# Mutating a minibinder against a bacterial YCII-related domain-containing protein

Target sequence: MKYLALVYYQEQIMNQMSQQQWDSLNQECMACGEQLQASGHMLGGNALQSVDTATTVRLRDGKITVTDGPFAETKEQLAGFYLLEARDINEAIQLAGKIPPARYGSIEIRPVRELQNEANISGGKGA

Starting binder sequence: SLEELRSYLRSAERMARRYDRLRRENEGAGDEGAAGFYLMMKEMFLDHQRHLRREIRLEKRRQAQ

Predicted complex (target, then binder):
């Protein structure tokens, strides 16, 4: 099953980390990268630019409104996302707990809606 | 200290370069998952660099006063 992992962190909290915490985080990131590559659980993902670059678009009564900034102001800002392949939500939680910076932020996991007839559609096997 | 901050900045610069190499290698190999992961790691250390450069500027101004 596919799960979207939305990565949130607060830059201010990250900036308060000691150098020892940064060194430890880096070691965890290198180990995590190797494990995810070997396991095939990471299908894709991207980092997002700073929340300062966000634009929110709405359509109300036939009128488009454009506002600078993210849809909602939050203490932790969306920084990126991953697409995970996992058996179930319990495995997806275990995988997310290994993704830095889970200790310094939050990872929201949401199941991706599946197609009714996956056998006739090779979307997950097209590579 | 200023020397410590500069050392930390050099370390963050090295890490961002290492993650960018890993990102590019995995893009070239067609591994979008690994490439995306390493891009996220690179960006995290670029943000850290920005913070360290700011701290260095503030420390220089403090020492000049």
């Amino acid at each position: 099953m596919k799960y979207l992992a939305l990565v949130y962190y607060q830059e201010q909290i990250m900036n308060q980390m000691s150098q020892q915490q940064w060194d430890s985080l880096n070691q965890e990131c290198m180990a995590c990268g190797e494990q995810l590559q070997a396991s095939g659980h990471m299908l894709g993902g991207n980092a997002l630019q700073s929340v300062d670059t966000a634009t929110t678009v709405r359509l109300r009564d036939g009128k488009i409104t454009v506002t600078d900034g993210p849809f909602a102001e939050t203490k932790e800002q969306l920084a990126g996302f991953y697409l995970l392949e996992a058996r179930d939500i319990n495995e997806a939680i275990q995988l997310a707990g290994k993704i830095p910076p889970a200790r310094y932020g939050s990872i929201e996991i949401r199941p991706v809606r599946e197609l009714q007839n996956e056998a006739n559609i090779s979307g997950g096997k097209g590579a | 200290s200023l020397e410590e901050l500069r050392s930390y900045l050099r370390s963050a610069e090295r890490m961002a370069r290492r993650y960018d190499r890993l990102r590019r290698e995995n893009e070239g190999a067609g591994d979008e998952g690994a490439a995306g992961f390493y891009l996220m790691m690179k960006e995290m250390f670029l943000d850290h660099q920005r913070h360290l450069r700011r701290e260095i500027r503030l420390e220089k101004r403090r020492q000049a006063q």

The site on this YCII-related protein combines helix residues, including W22, N26, M30 and Q37, with strand residues such as Y9, A47 and Y82. The 65-residue binder meets it mainly through helix 2, supported by helix 1.

All structures and outcomes here are computed predictions, not measurements. Each design is compared with the parent, the best design so far. From here on, residues belong to the binder unless marked as the target's.

## M15Q and L22A

Q: Do M15Q and L22A strengthen or weaken the complex?

A: Neither, by prediction, so the parent stays. In helix 1, Q15 still rests against target N26 and adds a hydrogen bond to it, while the short A22 loses touch with target M30. The two effects may be small, or they may cancel.

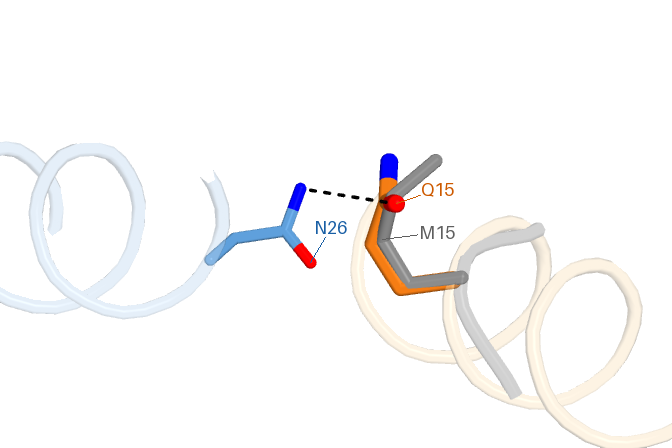
M15Q beside target N26, with the old side chain gray, the new one orange and the target's residues blue. Each close-up shows one of several predicted models, with close polar atoms joined by dashes; a bond that most other predictions lack is treated as absent in the text.

## E32R and F45V

Q: Do E32R and F45V cost us any binding?

A: Yes, predicted binding falls sharply, and no reliable pose emerges. In the parent's helix 2, E32 only grazes target L43, G44 and G45, whereas F45 lies against target W22 and N26. Losing that ring is a plausible cause, but the charge reversal may contribute.

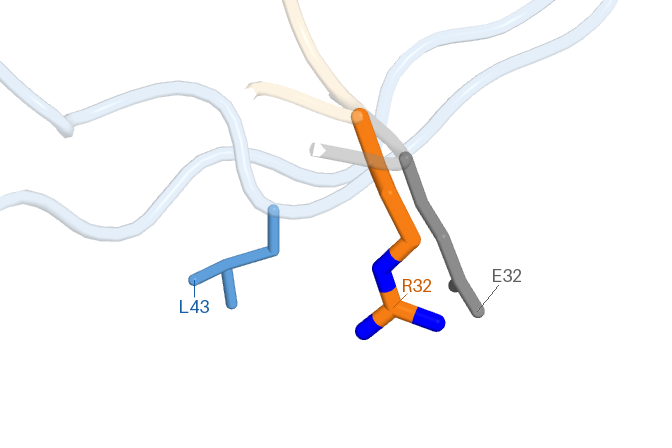
E32R near target L43.

## M44G

Q: Is binding lost with M44G?

A: Yes, it is predicted to decline steeply, and the binder cannot be placed with confidence. M44, midway along helix 2, contacts target M14, W22 and L25. Glycine probably both empties this hydrophobic patch and loosens the helix.

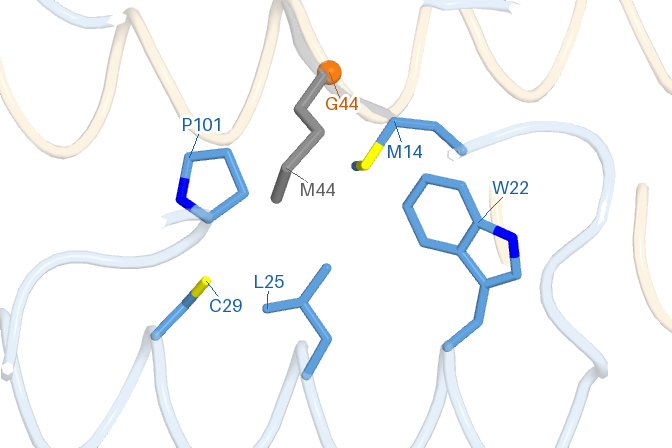
M44G laid onto the parent's pose, with target M14, W22, L25, C29 and P101.

## G36S and F37H

Q: Do G36S and F37H strengthen or weaken the complex?

A: They weaken the modelled complex. S36 hydrogen-bonds to the backbone of target G45. H37 bonds to target Y82 and the backbone of target C29 and G33, but lacks phenylalanine's contact with target M42. This largely nonpolar pocket may prefer a nonpolar ring to extra hydrogen bonds, though neither mutation is tested alone.

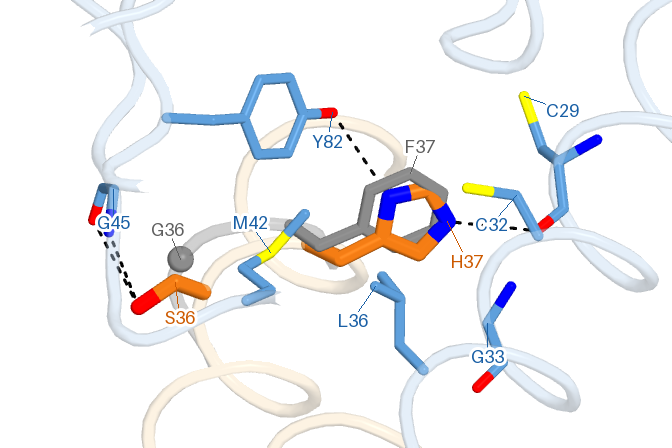
F37H and G36S among target C29, C32, G33, L36, M42, G45 and Y82.

## D47M

Q: Does D47M cost us anything in binding?

A: No, it gains predicted binding, and this design becomes the parent. D47 hydrogen-bonds to target Y9, while M47 lies across target Y9, E11, M14 and W22. The gain likely comes from covering nonpolar surface and removing a negative charge near target E11.

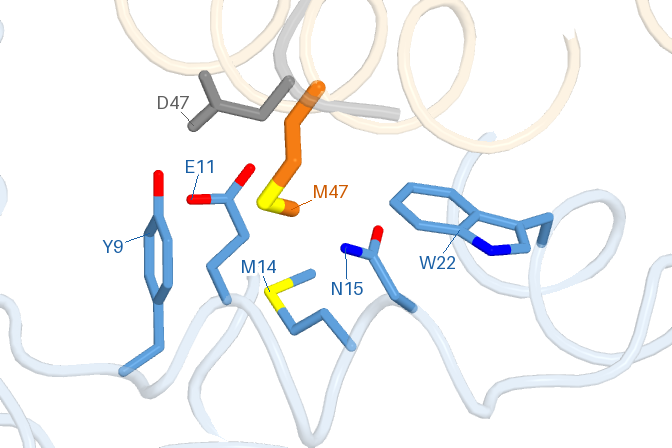
D47M with target Y9, E11, M14, N15 and W22.

## L39S and M47E

Q: Is binding lost with L39S and M47E?

A: Yes, computed binding declines. S39 trades contact with target A47 for a hydrogen bond to target N46. E47 gives up methionine's packing and brings a negative charge close to target E11. That seems the likelier cause, given that aspartate also fares worse than methionine here.

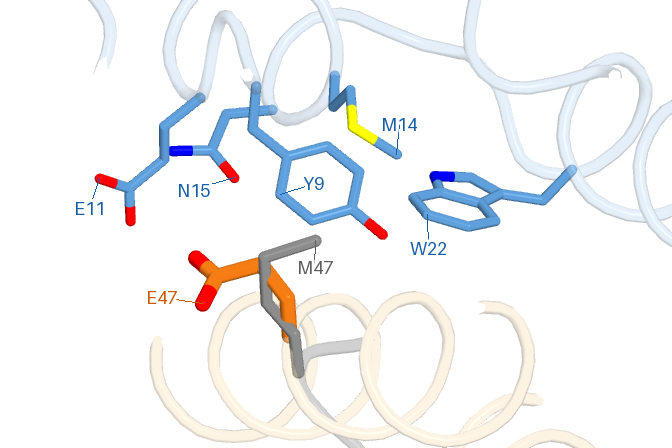
M47E with target Y9, E11, M14, N15 and W22.

## L39I and H48L

Q: Do L39I and H48L strengthen or weaken the complex?

A: They are predicted to weaken it. I39 still touches target A47 and adds target N46. L48 stays against target W22 but cannot make histidine's hydrogen bond to it. Position 48 may need a polar group, although isoleucine's poorer fit to helices could also matter.

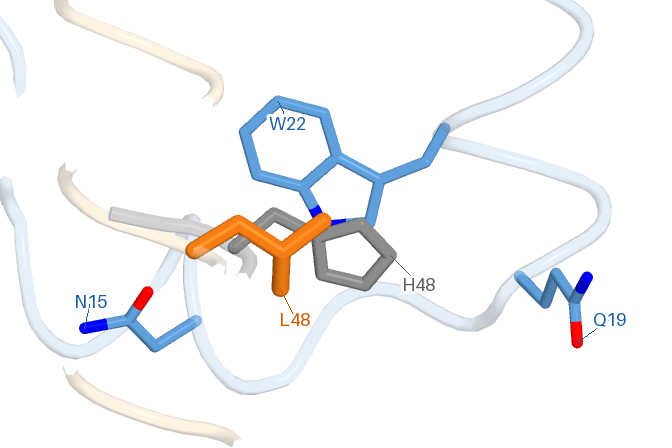
H48L near target N15, Q19 and W22.

## G36A

Q: Does G36A cost us any binding?

A: No, expected binding holds, and the parent keeps glycine. G36 skims target G45, N46 and Y82, and alanine's methyl settles against target G44 and G45. There appears to be room for a small side chain, but little reward.

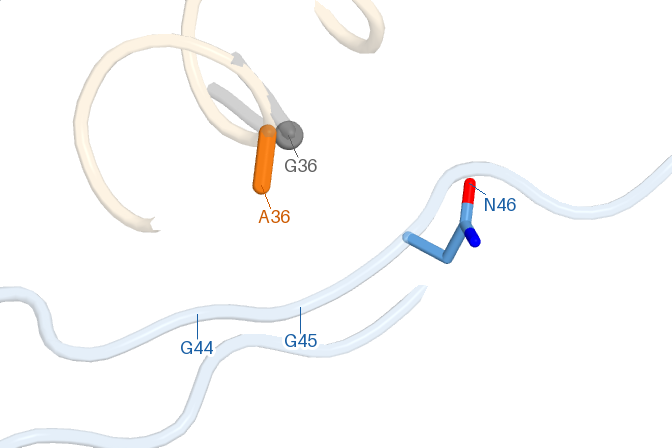
G36A beside target G44, G45 and N46.

## G33L

Q: Is binding lost with G33L?

A: Yes, the predicted loss is large. Binder G33 makes only faint contact with target M42, L43 and G44. Leucine reaches target L36 and M42, but helix 1 loses contacts with target N26 and C29, and Y38 loses its hydrogen bond to target Q37. The added bulk may shift the binder in its site.

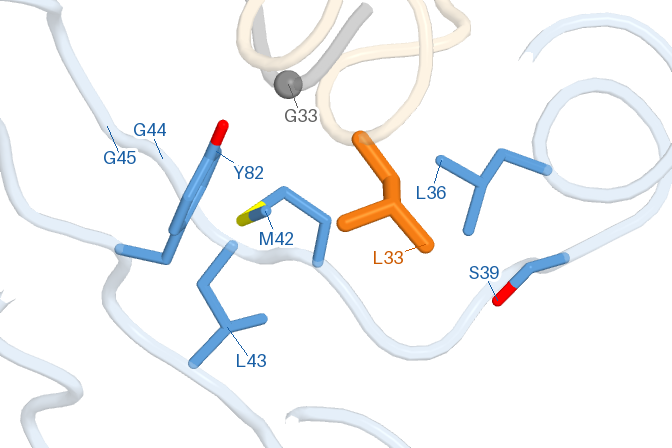
G33L among target L36, S39, M42, L43, G44, G45 and Y82.

## H48Y

Q: Does H48Y strengthen or weaken the complex?

A: It weakens the predicted complex. Tyrosine still leans on target W22, but hydrogen-bonds to target Q19 instead of to that tryptophan. Its larger, rigid ring may fit less well, though the contacts alone do not explain the decline.

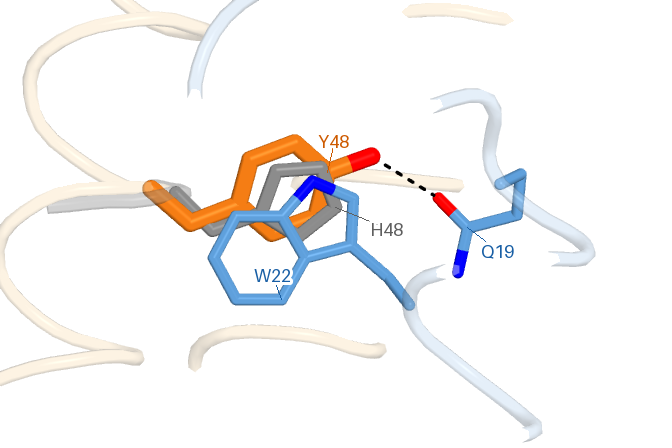
H48Y with target Q19 and W22.

## G36H

Q: Does G36H cost us anything in binding?

A: Yes, a great deal of modelled binding is lost. H36 presses on target G44 and G45 and bonds to the latter's backbone, while M44 loses contact with target Y9. Since alanine is tolerated, histidine is probably too large for the gap between binder helix and target strand.

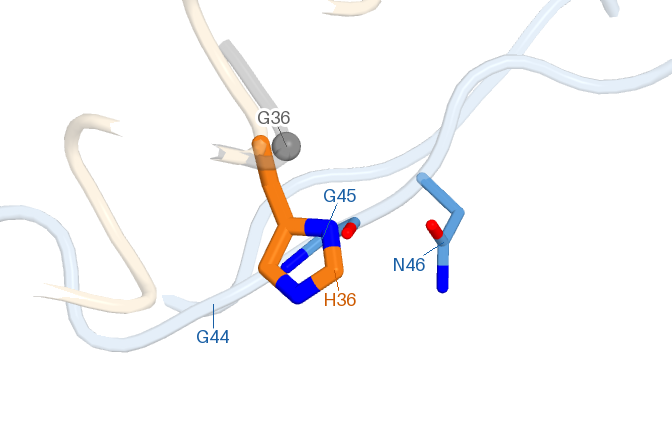
G36H beside target G44, G45 and N46.

## Y19H and N26H

Q: Is binding lost with Y19H and N26H, both in helix 1?

A: Yes, predicted binding declines. H19 keeps tyrosine's contacts except the hydrogen bond to the backbone of target N26. H26 touches target Q37 without asparagine's hydrogen bond, and Y38 loses its own bond to that glutamine. Either mutation could be responsible.

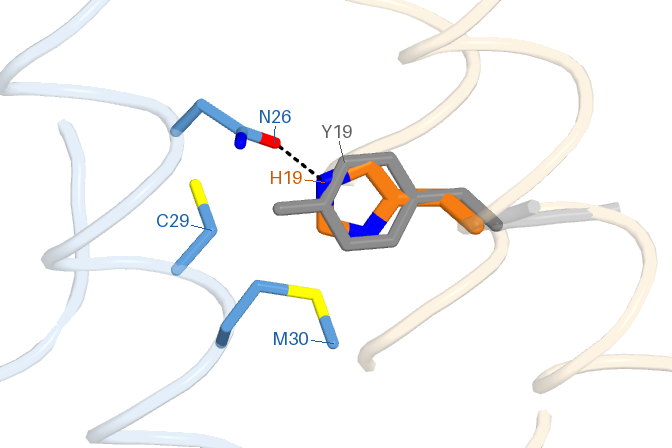
Y19H with target N26, C29 and M30.

## M40F and H48V

Q: Do M40F and H48V strengthen or weaken the complex?

A: They weaken it greatly in the prediction, leaving no trustworthy pose. The parent's flexible M40 fits against target A47, A79, G80 and Y82, where a rigid ring may be crowded. Valine cannot supply H48's hydrogen bond to target W22. The two effects cannot be separated here.

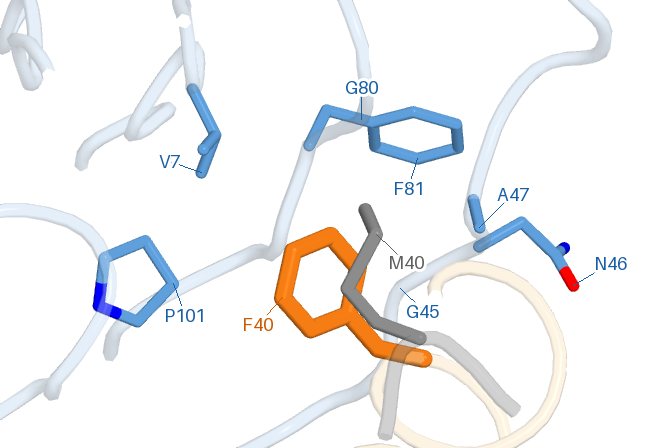
M40F among target V7, G45, N46, A47, G80, F81 and P101.

## Y19M

Q: Does Y19M cost us any binding?

A: Yes, computed binding drops. Methionine preserves the packing against target C29 and M30 but makes no hydrogen bonds to target N26, and the bond from Y38 to target Q37 disappears again. Together with Y19H, this suggests that tyrosine's hydroxyl and reach matter.

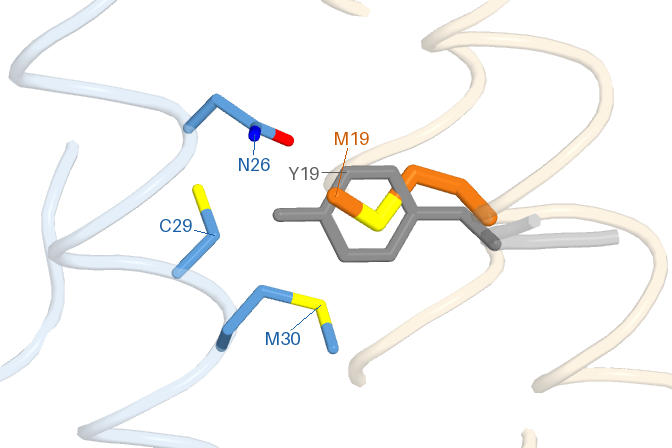
Y19M with target N26, C29 and M30.

## H48R

Q: Is binding lost with H48R?

A: No, predicted binding is gained, and R48 joins M47 in the new parent. Arginine lies against target W22 and exchanges histidine's hydrogen bond with that residue for one with target Q19. M40 also regains contact with target V7. Tyrosine at 48 has the same partners yet fares worse, so arginine's flexibility or positive charge may make the difference.

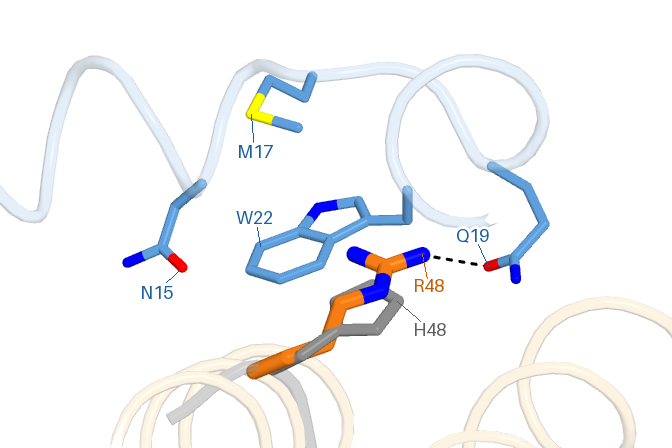
H48R near target N15, M17, Q19 and W22.

## R48E

Q: Does R48E strengthen or weaken the complex?

A: It is expected to weaken it severely. Glutamate still touches target W22 but loses the hydrogen bond to target Q19. The size of the drop suggests that negative charge is unwelcome here, although the contacts show no particular repulsion.

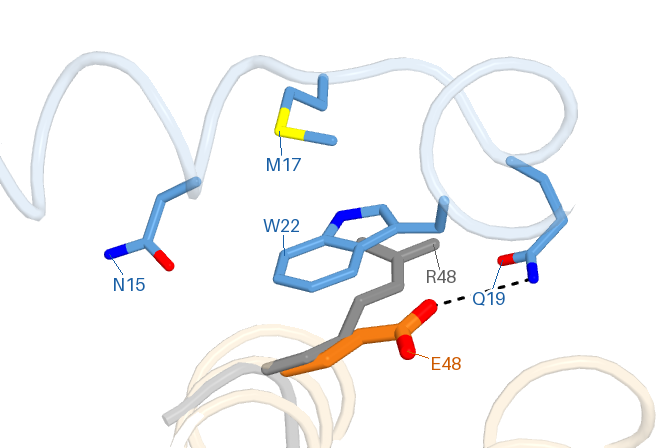
R48E near target N15, M17, Q19 and W22.

## M15A and A34M

Q: Do M15A and A34M cost us any binding?

A: No, predicted binding improves, and both pass into the parent. A15 nearly lets go of target N26. Near the start of helix 2, where alanine touches only target Q37, M34 spreads over target G33, L36, Q37 and M42. This added hydrophobic cover plausibly outweighs some packing lost by F37 and Y38, but neither mutation is tested alone.

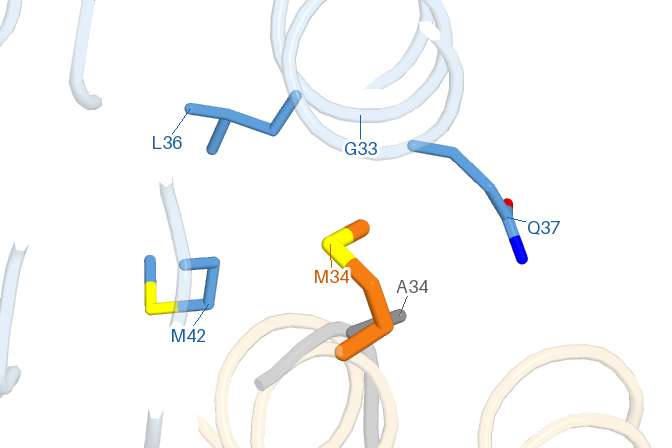
A34M with target G33, L36, Q37 and M42.

## F45S

Q: Is binding lost with F45S?

A: Yes, modelled binding falls a long way. Serine still touches target W22 but no longer reaches target N26. M40 also loses part of its packing, and Y38 its bond to target Q37. The phenyl ring seems to brace the wider interface, which fits the result for the design containing F45V.

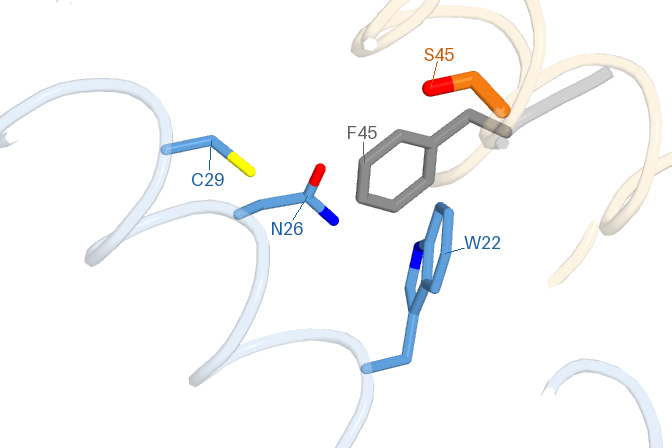
F45S with target W22, N26 and C29.

## L39A

Q: Does L39A strengthen or weaken the complex?

A: It is predicted to do neither, so the parent keeps leucine. Alanine only brushes target N46 and A47, M40 loses contact with target N46, and R50 loses a salt bridge to target E11. Neither these contacts nor leucine's packing against target A47 appears essential.

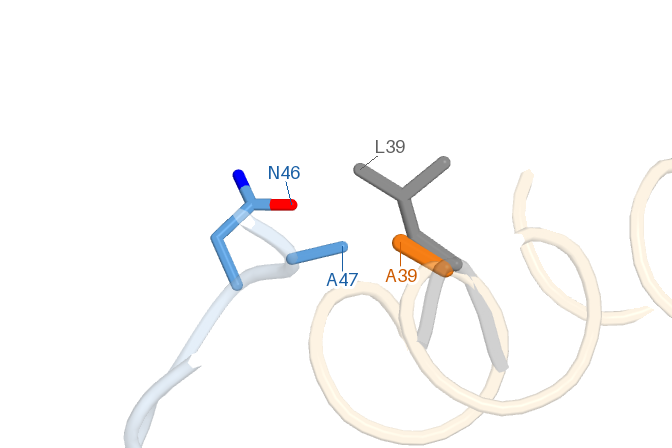
L39A beside target N46 and A47.

## The resulting design

The best design carries M15A, A34M, D47M and H48R. It is predicted to bind far better than the start, with a confidently modelled interface.

Final sequence: SLEELRSYLRSAERAARRYDRLRRENEGAGDEGMAGFYLMMKEMFLMRQRHLRREIRLEKRRQAQ

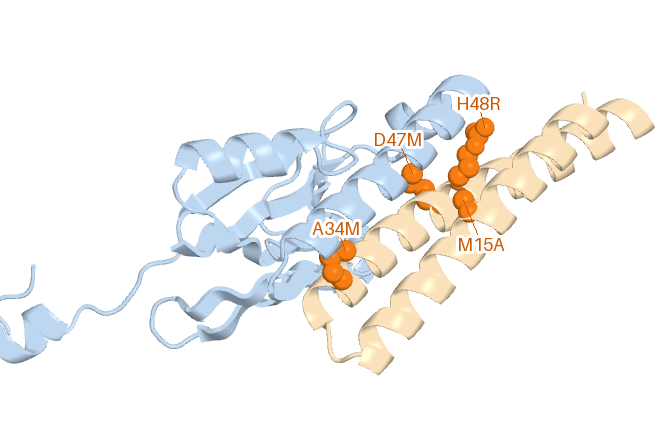
The whole final complex, with the target pale blue, the binder pale orange and side chains that differ from the start as orange spheres.

## What this target wants from a binder

The predictions favor a hydrophobic face along helix 2. F37 sits by target L36, M42 and Y82, M40 on the target's strands, M44 by target M14 and L25, and F45 against target W22 and N26. Methionine at 47 extends this face toward target Y9, and methionine at 34 probably extends it at the other end.

Around that core, they favor particular polar groups: tyrosine at 19 bonding to target N26, and arginine at 48 lying on target W22 and bonding to target Q19. The bonds from binder N26 and Y38 to target Q37 also look worth keeping. Positions 15, 22 and 39 appear more forgiving.

The predictions disfavor bulk at 33 and 36, acidic residues at 47 and 48, and small replacements for M44 or F45. New contacts alone are a poor guide, since a side chain can gain them while disturbing the fit elsewhere.